A nanobody against the PABC domain of Arabidopsis polyadenylate-binding protein 3

The starting design was a nanobody that lay against a mostly helical face of its target, the PABC domain of Arabidopsis thaliana polyadenylate-binding protein 3, chiefly through CDR2 and CDR3. Nothing here was measured; every structure and every effect on binding is a prediction.

Target sequence: PISKLTSSLASASPADRTRMLGEQLYPLVERHEPLHVAKVTGMLLEMDQAEILHLMESPEALKSKVSEALDVLRLSVD

Starting nanobody: EVKLVESGGGLVQPGGSLRLSCAASGFTSAIDVMGWYRQTPGKQRDLVADIFKDFFASYGDSVKGRFTISRDNTKNTVYLQMNSLKPEDTAVYYCAALGIKGGVVDYWGQGTQVTVSS

Backbone model:
Amino acid sequence: PISKLTSSLASASPADRTRMLGEQLYPLVERHEPLHVAKVTGMLLEMDQAEILHLMESPEALKSKVSEALDVLRLSVD
Amino acid sequence: EVKLVESGGGLVQPGGSLRLSCAASGFTSAIDVMGWYRQTPGKQRDLVADIFKDFFASYGDSVKGRFTISRDNTKNTVYLQMNSLKPEDTAVYYCAALGIKGGVVDYWGQGTQVTVSS
Repeated sequence: PISKLTSSLASASPADRTRMLGEQLYPLVERHEPLHVAKVTGMLLEMDQAEILHLMESPEALKSKVSEALDVLRLSVD
Repeated sequence: EVKLVESGGGLVQPGGSLRLSCAASGFTSAIDVMGWYRQTPGKQRDLVADIFKDFFASYGDSVKGRFTISRDNTKNTVYLQMNSLKPEDTAVYYCAALGIKGGVVDYWGQGTQVTVSS
């Protein structure tokens, strides 16, 4: 799980790290926001890797961050 | 400012295929997410498919397995391959370039009509 992901990230290029993190984060985000999942996931991938990994382990932290991202989206989307 | 130009819409029989294209031009450096939405009269726009860079995509439930989104980042062009079309796919399809950073707004195309009827 997270320990395997962390090992794989250590050996990956920067672009592959983004893809790997996004692939893991995307289905978790989708559970909270299926309509804007790619946009919200992209916003969360702007954070530091350590924070992203924390969100994968903490459903409450993830829910909170998804809510923050949706607030930003409301300002950008009518 | 980003300009989106859609093409590929039209009339097709059930079971047919269409390929939509959307080219983004202008100030495109902040565009990580592009996608397709569709709308029928009296209803809100529904997500059809979106894609982050060219890495990962998601699809609306009603189109999974039939539609494929892809993206050529070197041209800032996104494509929607629509197979096994059904009458319920009839809608105006909008290309979108979606902002993910503060101060970056969403951009929408003018829409292209897709009509599936016998």

Numbering is sequential along each chain and follows no antibody scheme. In CDR2, Phe52 rested on target Thr18, Gly42 and Leu45, Phe55 on target Thr18 and Arg19, and Phe56 on target Gly22, Tyr26 and Thr41, while Ser58 hydrogen-bonded to target Tyr26. In CDR3, Leu98, Gly99, Ile100 and Asp106 gathered around target Lys39. Each variant was made from, and compared with, the best design so far, called the template.

1. The Phe52Glu variant was predicted to bind more weakly than the template. The CDR2 ring had covered target Thr18, Gly42 and Leu45, and with glutamate the complex could not be placed reliably. That largely nonpolar patch probably offered a carboxylate nothing in return for shedding its water.

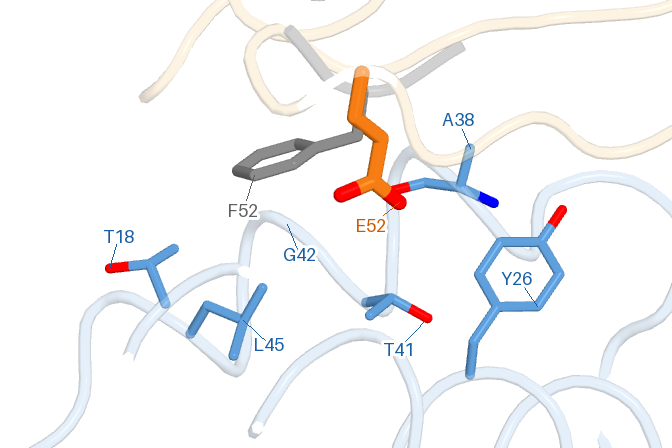
Phe52Glu laid onto the template's pose near target Thr18, Gly42 and Leu45, with the old side chain gray, the new one orange and target residues blue. Throughout, dashed lines are the polar contacts of just the one model drawn; the text follows the consensus of the predictions, so the two can differ.

2. Phe56Asn sharply lowered the predicted affinity. Phenylalanine had lain across target Gly22, Tyr26 and Thr41, whereas the asparagine variant found no dependable binding mode. A glycine leaves a shallow hollow on a helix, and a small polar amide presumably filled it poorly.

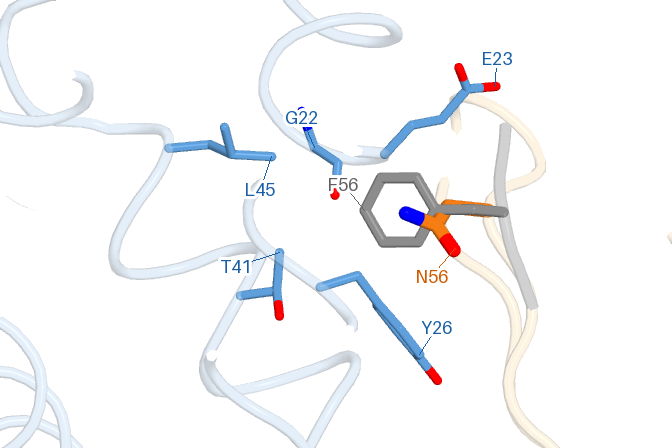
Phe56Asn laid onto the template's pose, beside target Gly22, Tyr26 and Thr41.

3. In CDR1, Asp32Ile left modelled binding about as it was. Aspartate had sat near the like charge of target Glu46; isoleucine removed that pairing and touched target Gly42, which binder Ile100 in turn let go. Even with new contacts to target Lys39, Val72 and Leu73 elsewhere, there was no net gain, and the edit was not kept.

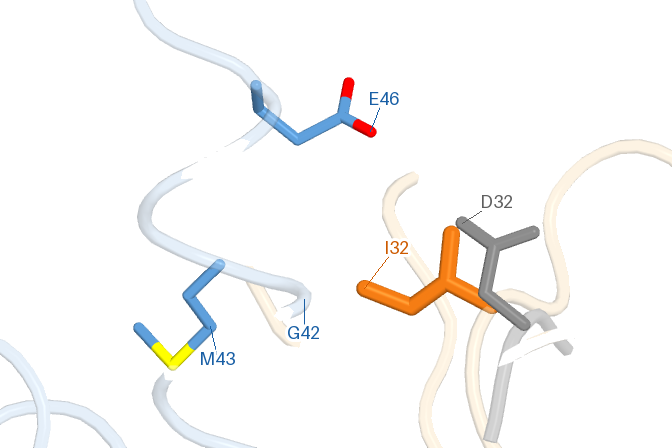
Asp32Ile with target Gly42, Met43 and Glu46.

4. With Phe55Ser, computed binding came out weaker than for the template. The ring had leaned on target Thr18 and Arg19, and without it the docking was uncertain. Serine was probably too short to cover the threonine methyl or the aliphatic stem of the arginine.

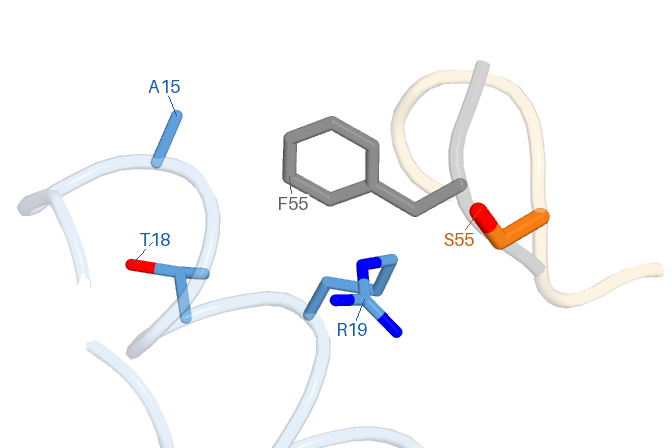
Phe55Ser with target Ala15, Thr18 and Arg19.

5. In the Asp50Tyr variant, the predicted interaction was greatly weakened. This CDR2 aspartate had been tucked against target Ala38, and tyrosine gave no trustworthy arrangement of the complex. Crowding by the large ring is a plausible cause, although losing a negative charge near target Lys39 may also have mattered.

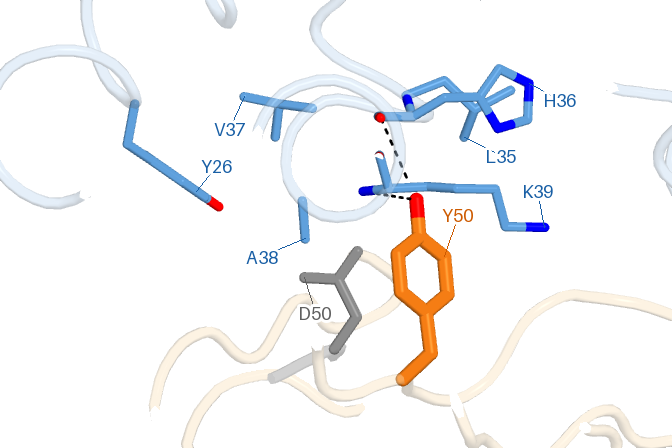
Asp50Tyr with target Tyr26, Ala38 and Lys39.

6. As for Asp106Leu, the nanobody ended up binding better in the model. This CDR3 position gave up its salt bridge to target Lys39 for a nonpolar contact with target Val77. Binder Asp50 took over the lysine, and binder Val104 gained a contact with target Val72 and a backbone hydrogen bond to target Ser76. The exchange seemed to add hydrophobic contact while leaving the lysine paired, and the variant became the template.

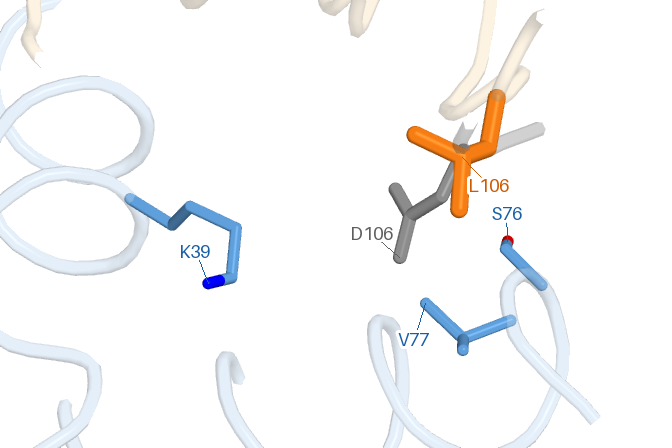
Asp106Leu with target Lys39, Ser76 and Val77.

7. For the Leu106Val variant, predicted binding was stronger than that of the new template. Valine kept the contact with target Val77. Binder Val104 now reached target Leu73 and binder Phe55 met target Thr18, while binder Ile100 drew away from target Glu46. The shorter side chain may have let CDR3 settle more comfortably against the target's C-terminal helix. Val106 was carried forward.

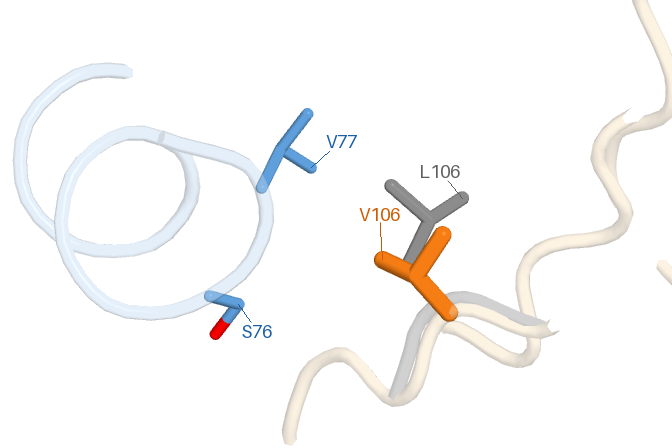
Leu106Val with target Ser76 and Val77.

8. Phe56Leu raised the computed affinity. In the template, the ring lay against target Gly22, Glu23 and Tyr26; leucine held the glycine and tyrosine but exchanged the glutamate for target Thr41. Read alongside the asparagine result, this suggested a site that needed hydrophobic bulk without requiring an aromatic ring. Leu56 joined the template.

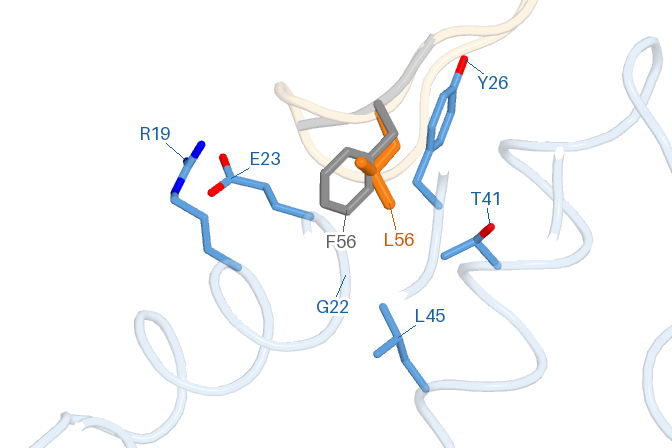
Phe56Leu with target Gly22, Glu23, Tyr26 and Thr41.

9. In CDR3, Lys101Ser left predicted binding essentially unchanged. Lysine had formed a salt bridge with target Glu46, which serine only grazed. Ion pairs open to solvent often contribute little, because water serves both charges nearly as well, and that may have applied here. The template kept Lys101.

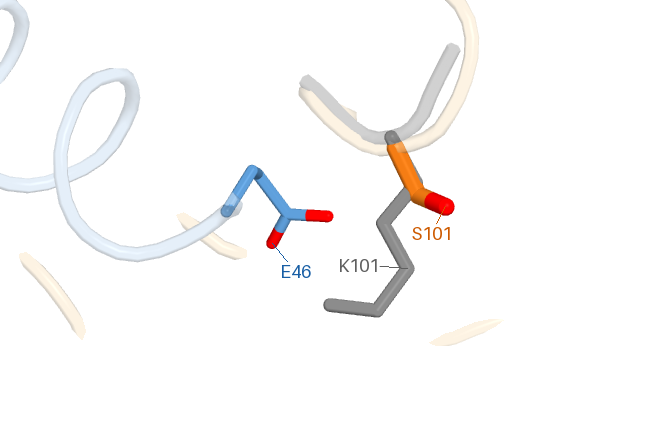
Lys101Ser with target Glu46.

10. With Leu98Asn, modelled binding came out weaker. The CDR3 leucine had lain against target Lys39, but asparagine scarcely reached it. Binder Tyr37 gained a hydrogen bond to that lysine while losing target Val77, and binder Val104 lost target Val72. The added polar contact apparently did not make up for the missing nonpolar ones.

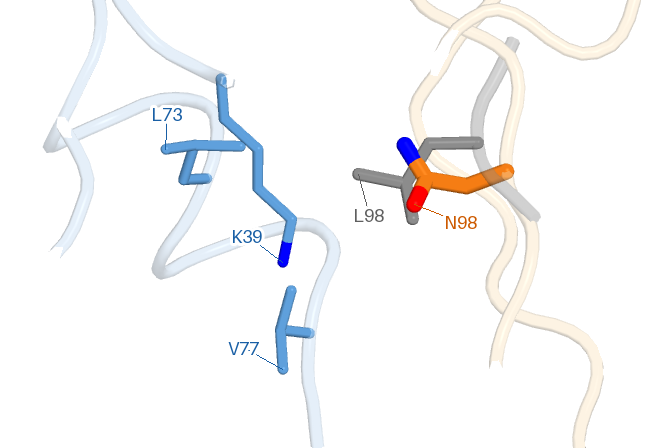
Leu98Asn with target Lys39, Leu73 and Val77.

11. In the Phe55Arg variant, the computed interaction was severely weakened. Phenylalanine had rested on target Arg19 and Glu23 in this template, and arginine yielded no convincing complex. Pairing with the glutamate was conceivable, but the edit also set a positive charge beside the target's arginine. As with serine, losing the flat nonpolar face was a likely cost.

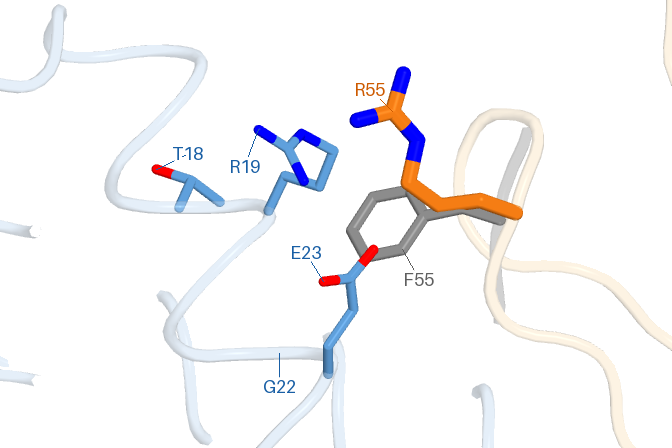
Phe55Arg with target Thr18, Arg19 and Glu23.

12. As for Leu56Pro, the nanobody was predicted to bind far worse. Leucine had fitted against target Gly22, Tyr26 and Thr41, while the proline variant could not be positioned with any certainty. Proline has less reach and restricts the backbone, so it may have both vacated the hollow and distorted CDR2.

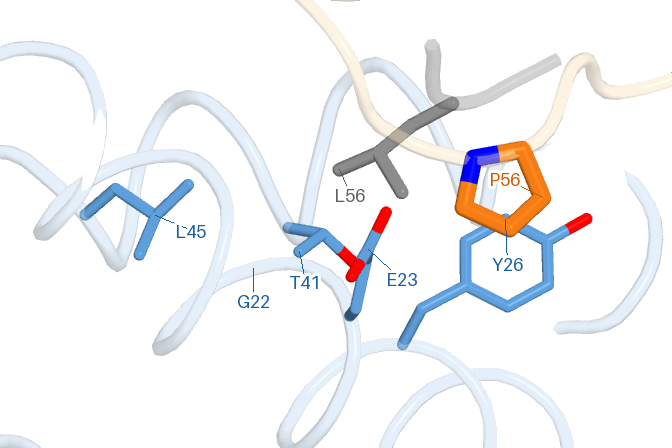
Leu56Pro laid onto the template's pose, beside target Gly22, Tyr26 and Thr41.

13. The Phe52Glu variant, made this time on the current template, had far weaker predicted binding. Once more the ring covering target Thr18, Gly42 and Leu45 was gone, and no reliable pose emerged. The edits at binder positions 56 and 106 had evidently not made a charge acceptable here.

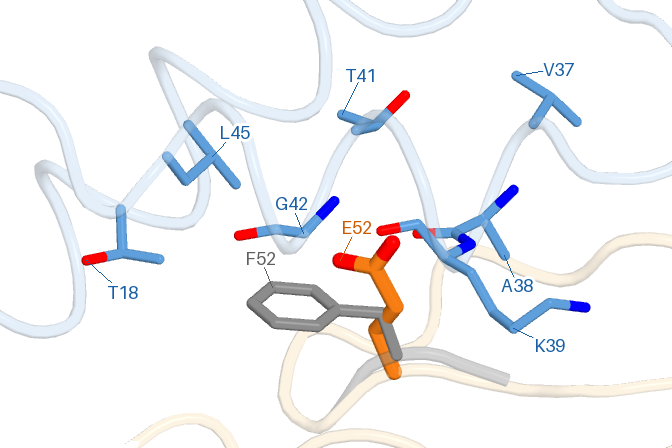
Phe52Glu laid onto the template's pose, among target Thr18, Ala38, Gly42 and Leu45.

14. Phe52Gly cut the expected affinity steeply. No side chain remained to cover target Thr18, Gly42 and Leu45, and the geometry of the complex was left in doubt. Because glycine adds no charge, the result pointed to a need for the ring's bulk itself, though a looser loop could have contributed.

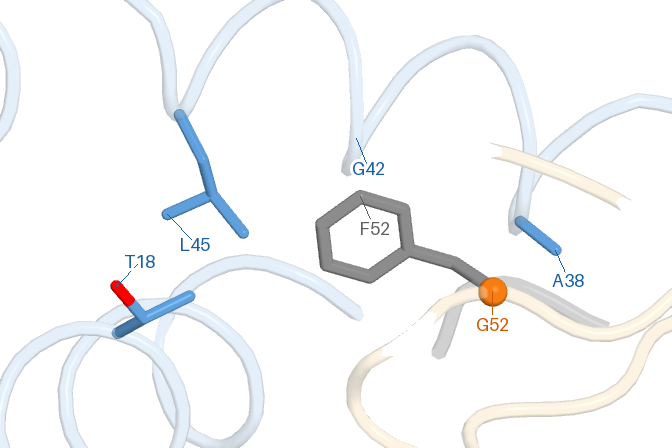
Phe52Gly laid onto the template's pose, near target Thr18, Ala38, Gly42 and Leu45.

15. In CDR3, Val105Arg left computed binding much as it was. Neither side chain made a lasting contact with the target. Elsewhere, contacts with target Glu23, Lys39 and Glu46 appeared and others with target Val37 and Leu73 disappeared, seemingly in balance. Val105 stayed in the template.

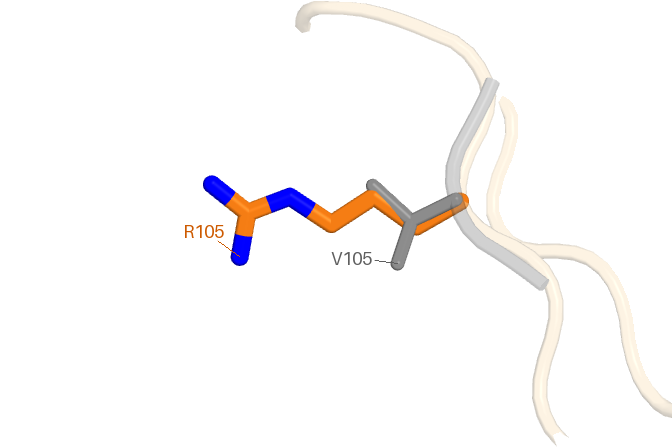
Val105Arg, with no target residue close enough to be drawn.

16. With Gly99Ile, predicted binding came out stronger than for the template. This CDR3 glycine no longer touched the target consistently, and isoleucine did not either. Binder Tyr37 gained a hydrogen bond to target Lys39 and binder Ile100 reached target Glu46, while binder Ser58 lost its bond to the backbone of target Val37 and binder Val104 left target Val72. These contacts did not clearly explain the gain; a stiffer loop is one possibility. Ile99 was carried forward.

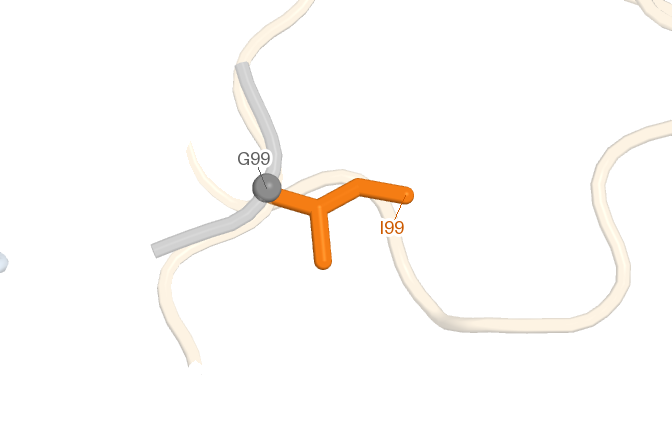
Gly99Ile, with no target residue near enough to be shown.

17. In the Leu98Trp variant, the modelled interaction was weakened. Tryptophan kept leucine's contact with target Lys39 and extended to target Leu73 and Val77, but binder Val104 and Val106 lost those same two partners. Binder Leu56 also left target Thr41, and binder Asp32 came near the like charge of target Glu46. The indole appeared to make its contacts by displacing its neighbours.

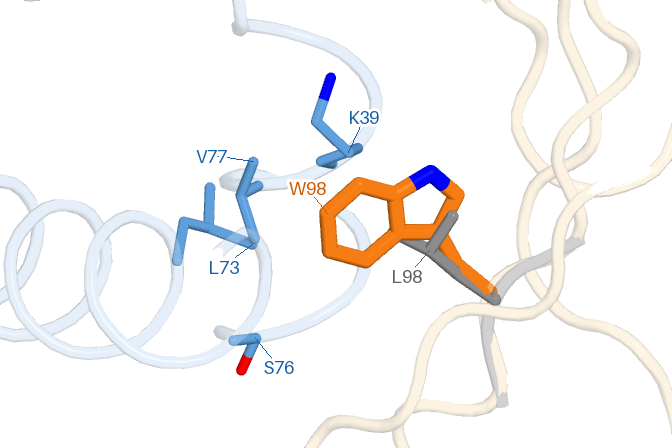
Leu98Trp with target Lys39, Leu73, Ser76 and Val77.

18. As for Val105Arg, now on the template carrying Ile99, the nanobody was predicted to bind about as well as before. Again neither residue engaged the target steadily. Binder Val104 regained target Val72 and binder Asp32 approached target Glu46, with no evident net effect, and the edit was not retained.

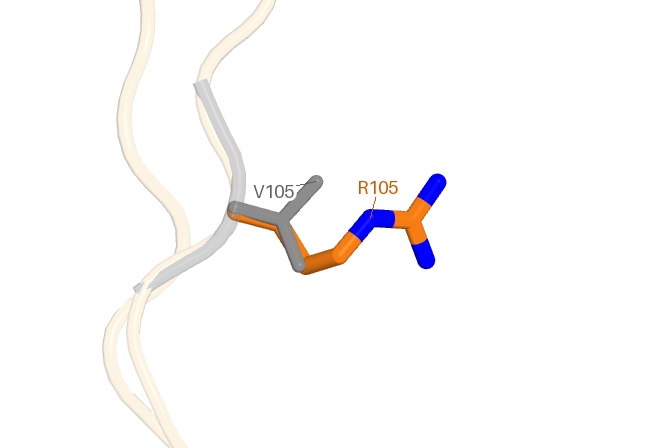
Val105Arg, with no target residue within drawing range.

19. For the Lys101His variant, computed binding was on par with the template's. Here lysine only brushed target Glu46, whereas histidine made a backbone hydrogen bond to it. Together with the serine variant, this suggested that the side chain at this position mattered little. Lys101 remained.

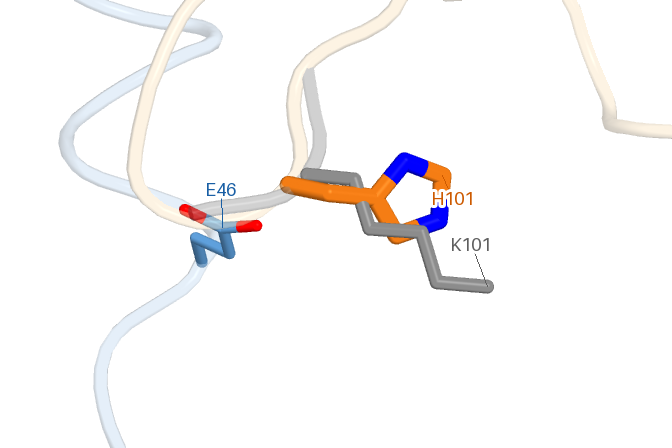
Lys101His with target Glu46.

The best design overall was variant 16, which carried Phe56Leu, Gly99Ile and Asp106Val relative to the start. It was predicted to bind far better than the starting nanobody, and its interface was modelled with confidence.

Final nanobody: EVKLVESGGGLVQPGGSLRLSCAASGFTSAIDVMGWYRQTPGKQRDLVADIFKDFLASYGDSVKGRFTISRDNTKNTVYLQMNSLKPEDTAVYYCAALIIKGGVVVYWGQGTQVTVSS

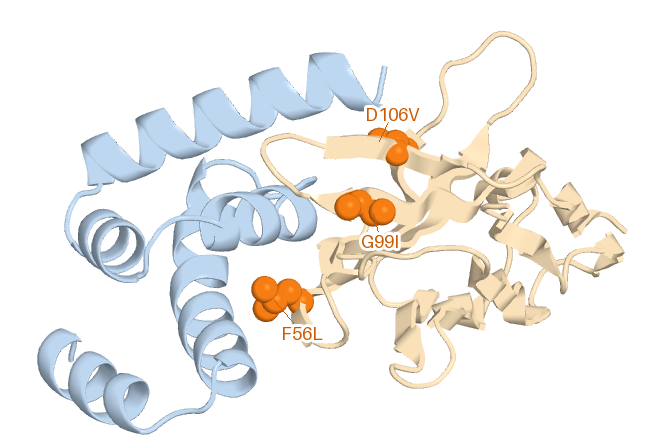
The whole final complex, with the target pale blue, the binder pale orange and the side chains changed by Phe56Leu, Gly99Ile and Asp106Val as orange spheres.

Above all, the predictions favored a hydrophobic CDR2 face. Binder Phe52 covered the patch around target Gly42 and Leu45, binder Phe55 lay on target Arg19 and Glu23, and leucine at binder position 56 suited the hollow by target Gly22 and Tyr26 better than phenylalanine. Every polar, charged, glycine or proline replacement tried among these three positions lowered predicted affinity.

In the best model, target Lys39 was held by a salt bridge from binder Asp50, a hydrogen bond from framework Tyr37 and nonpolar contact from binder Val33 and Leu98. The predictions argued against tyrosine at position 50 and for a medium-sized aliphatic residue at 98, where both asparagine and tryptophan fell short. Along target Leu73, Ser76 and Val77, binder Val104 and Val106 supplied compact nonpolar contact, with valine favored over leucine at 106, and leucine over aspartate. Isoleucine was preferred to glycine at binder position 99, perhaps for loop shape, while the edits tried at 32, 101 and 105 made little difference. Overall, the predictions favored well-sized nonpolar side chains arranged around a paired target Lys39, with no added charge on the CDR2 face and no excess bulk beside the lysine.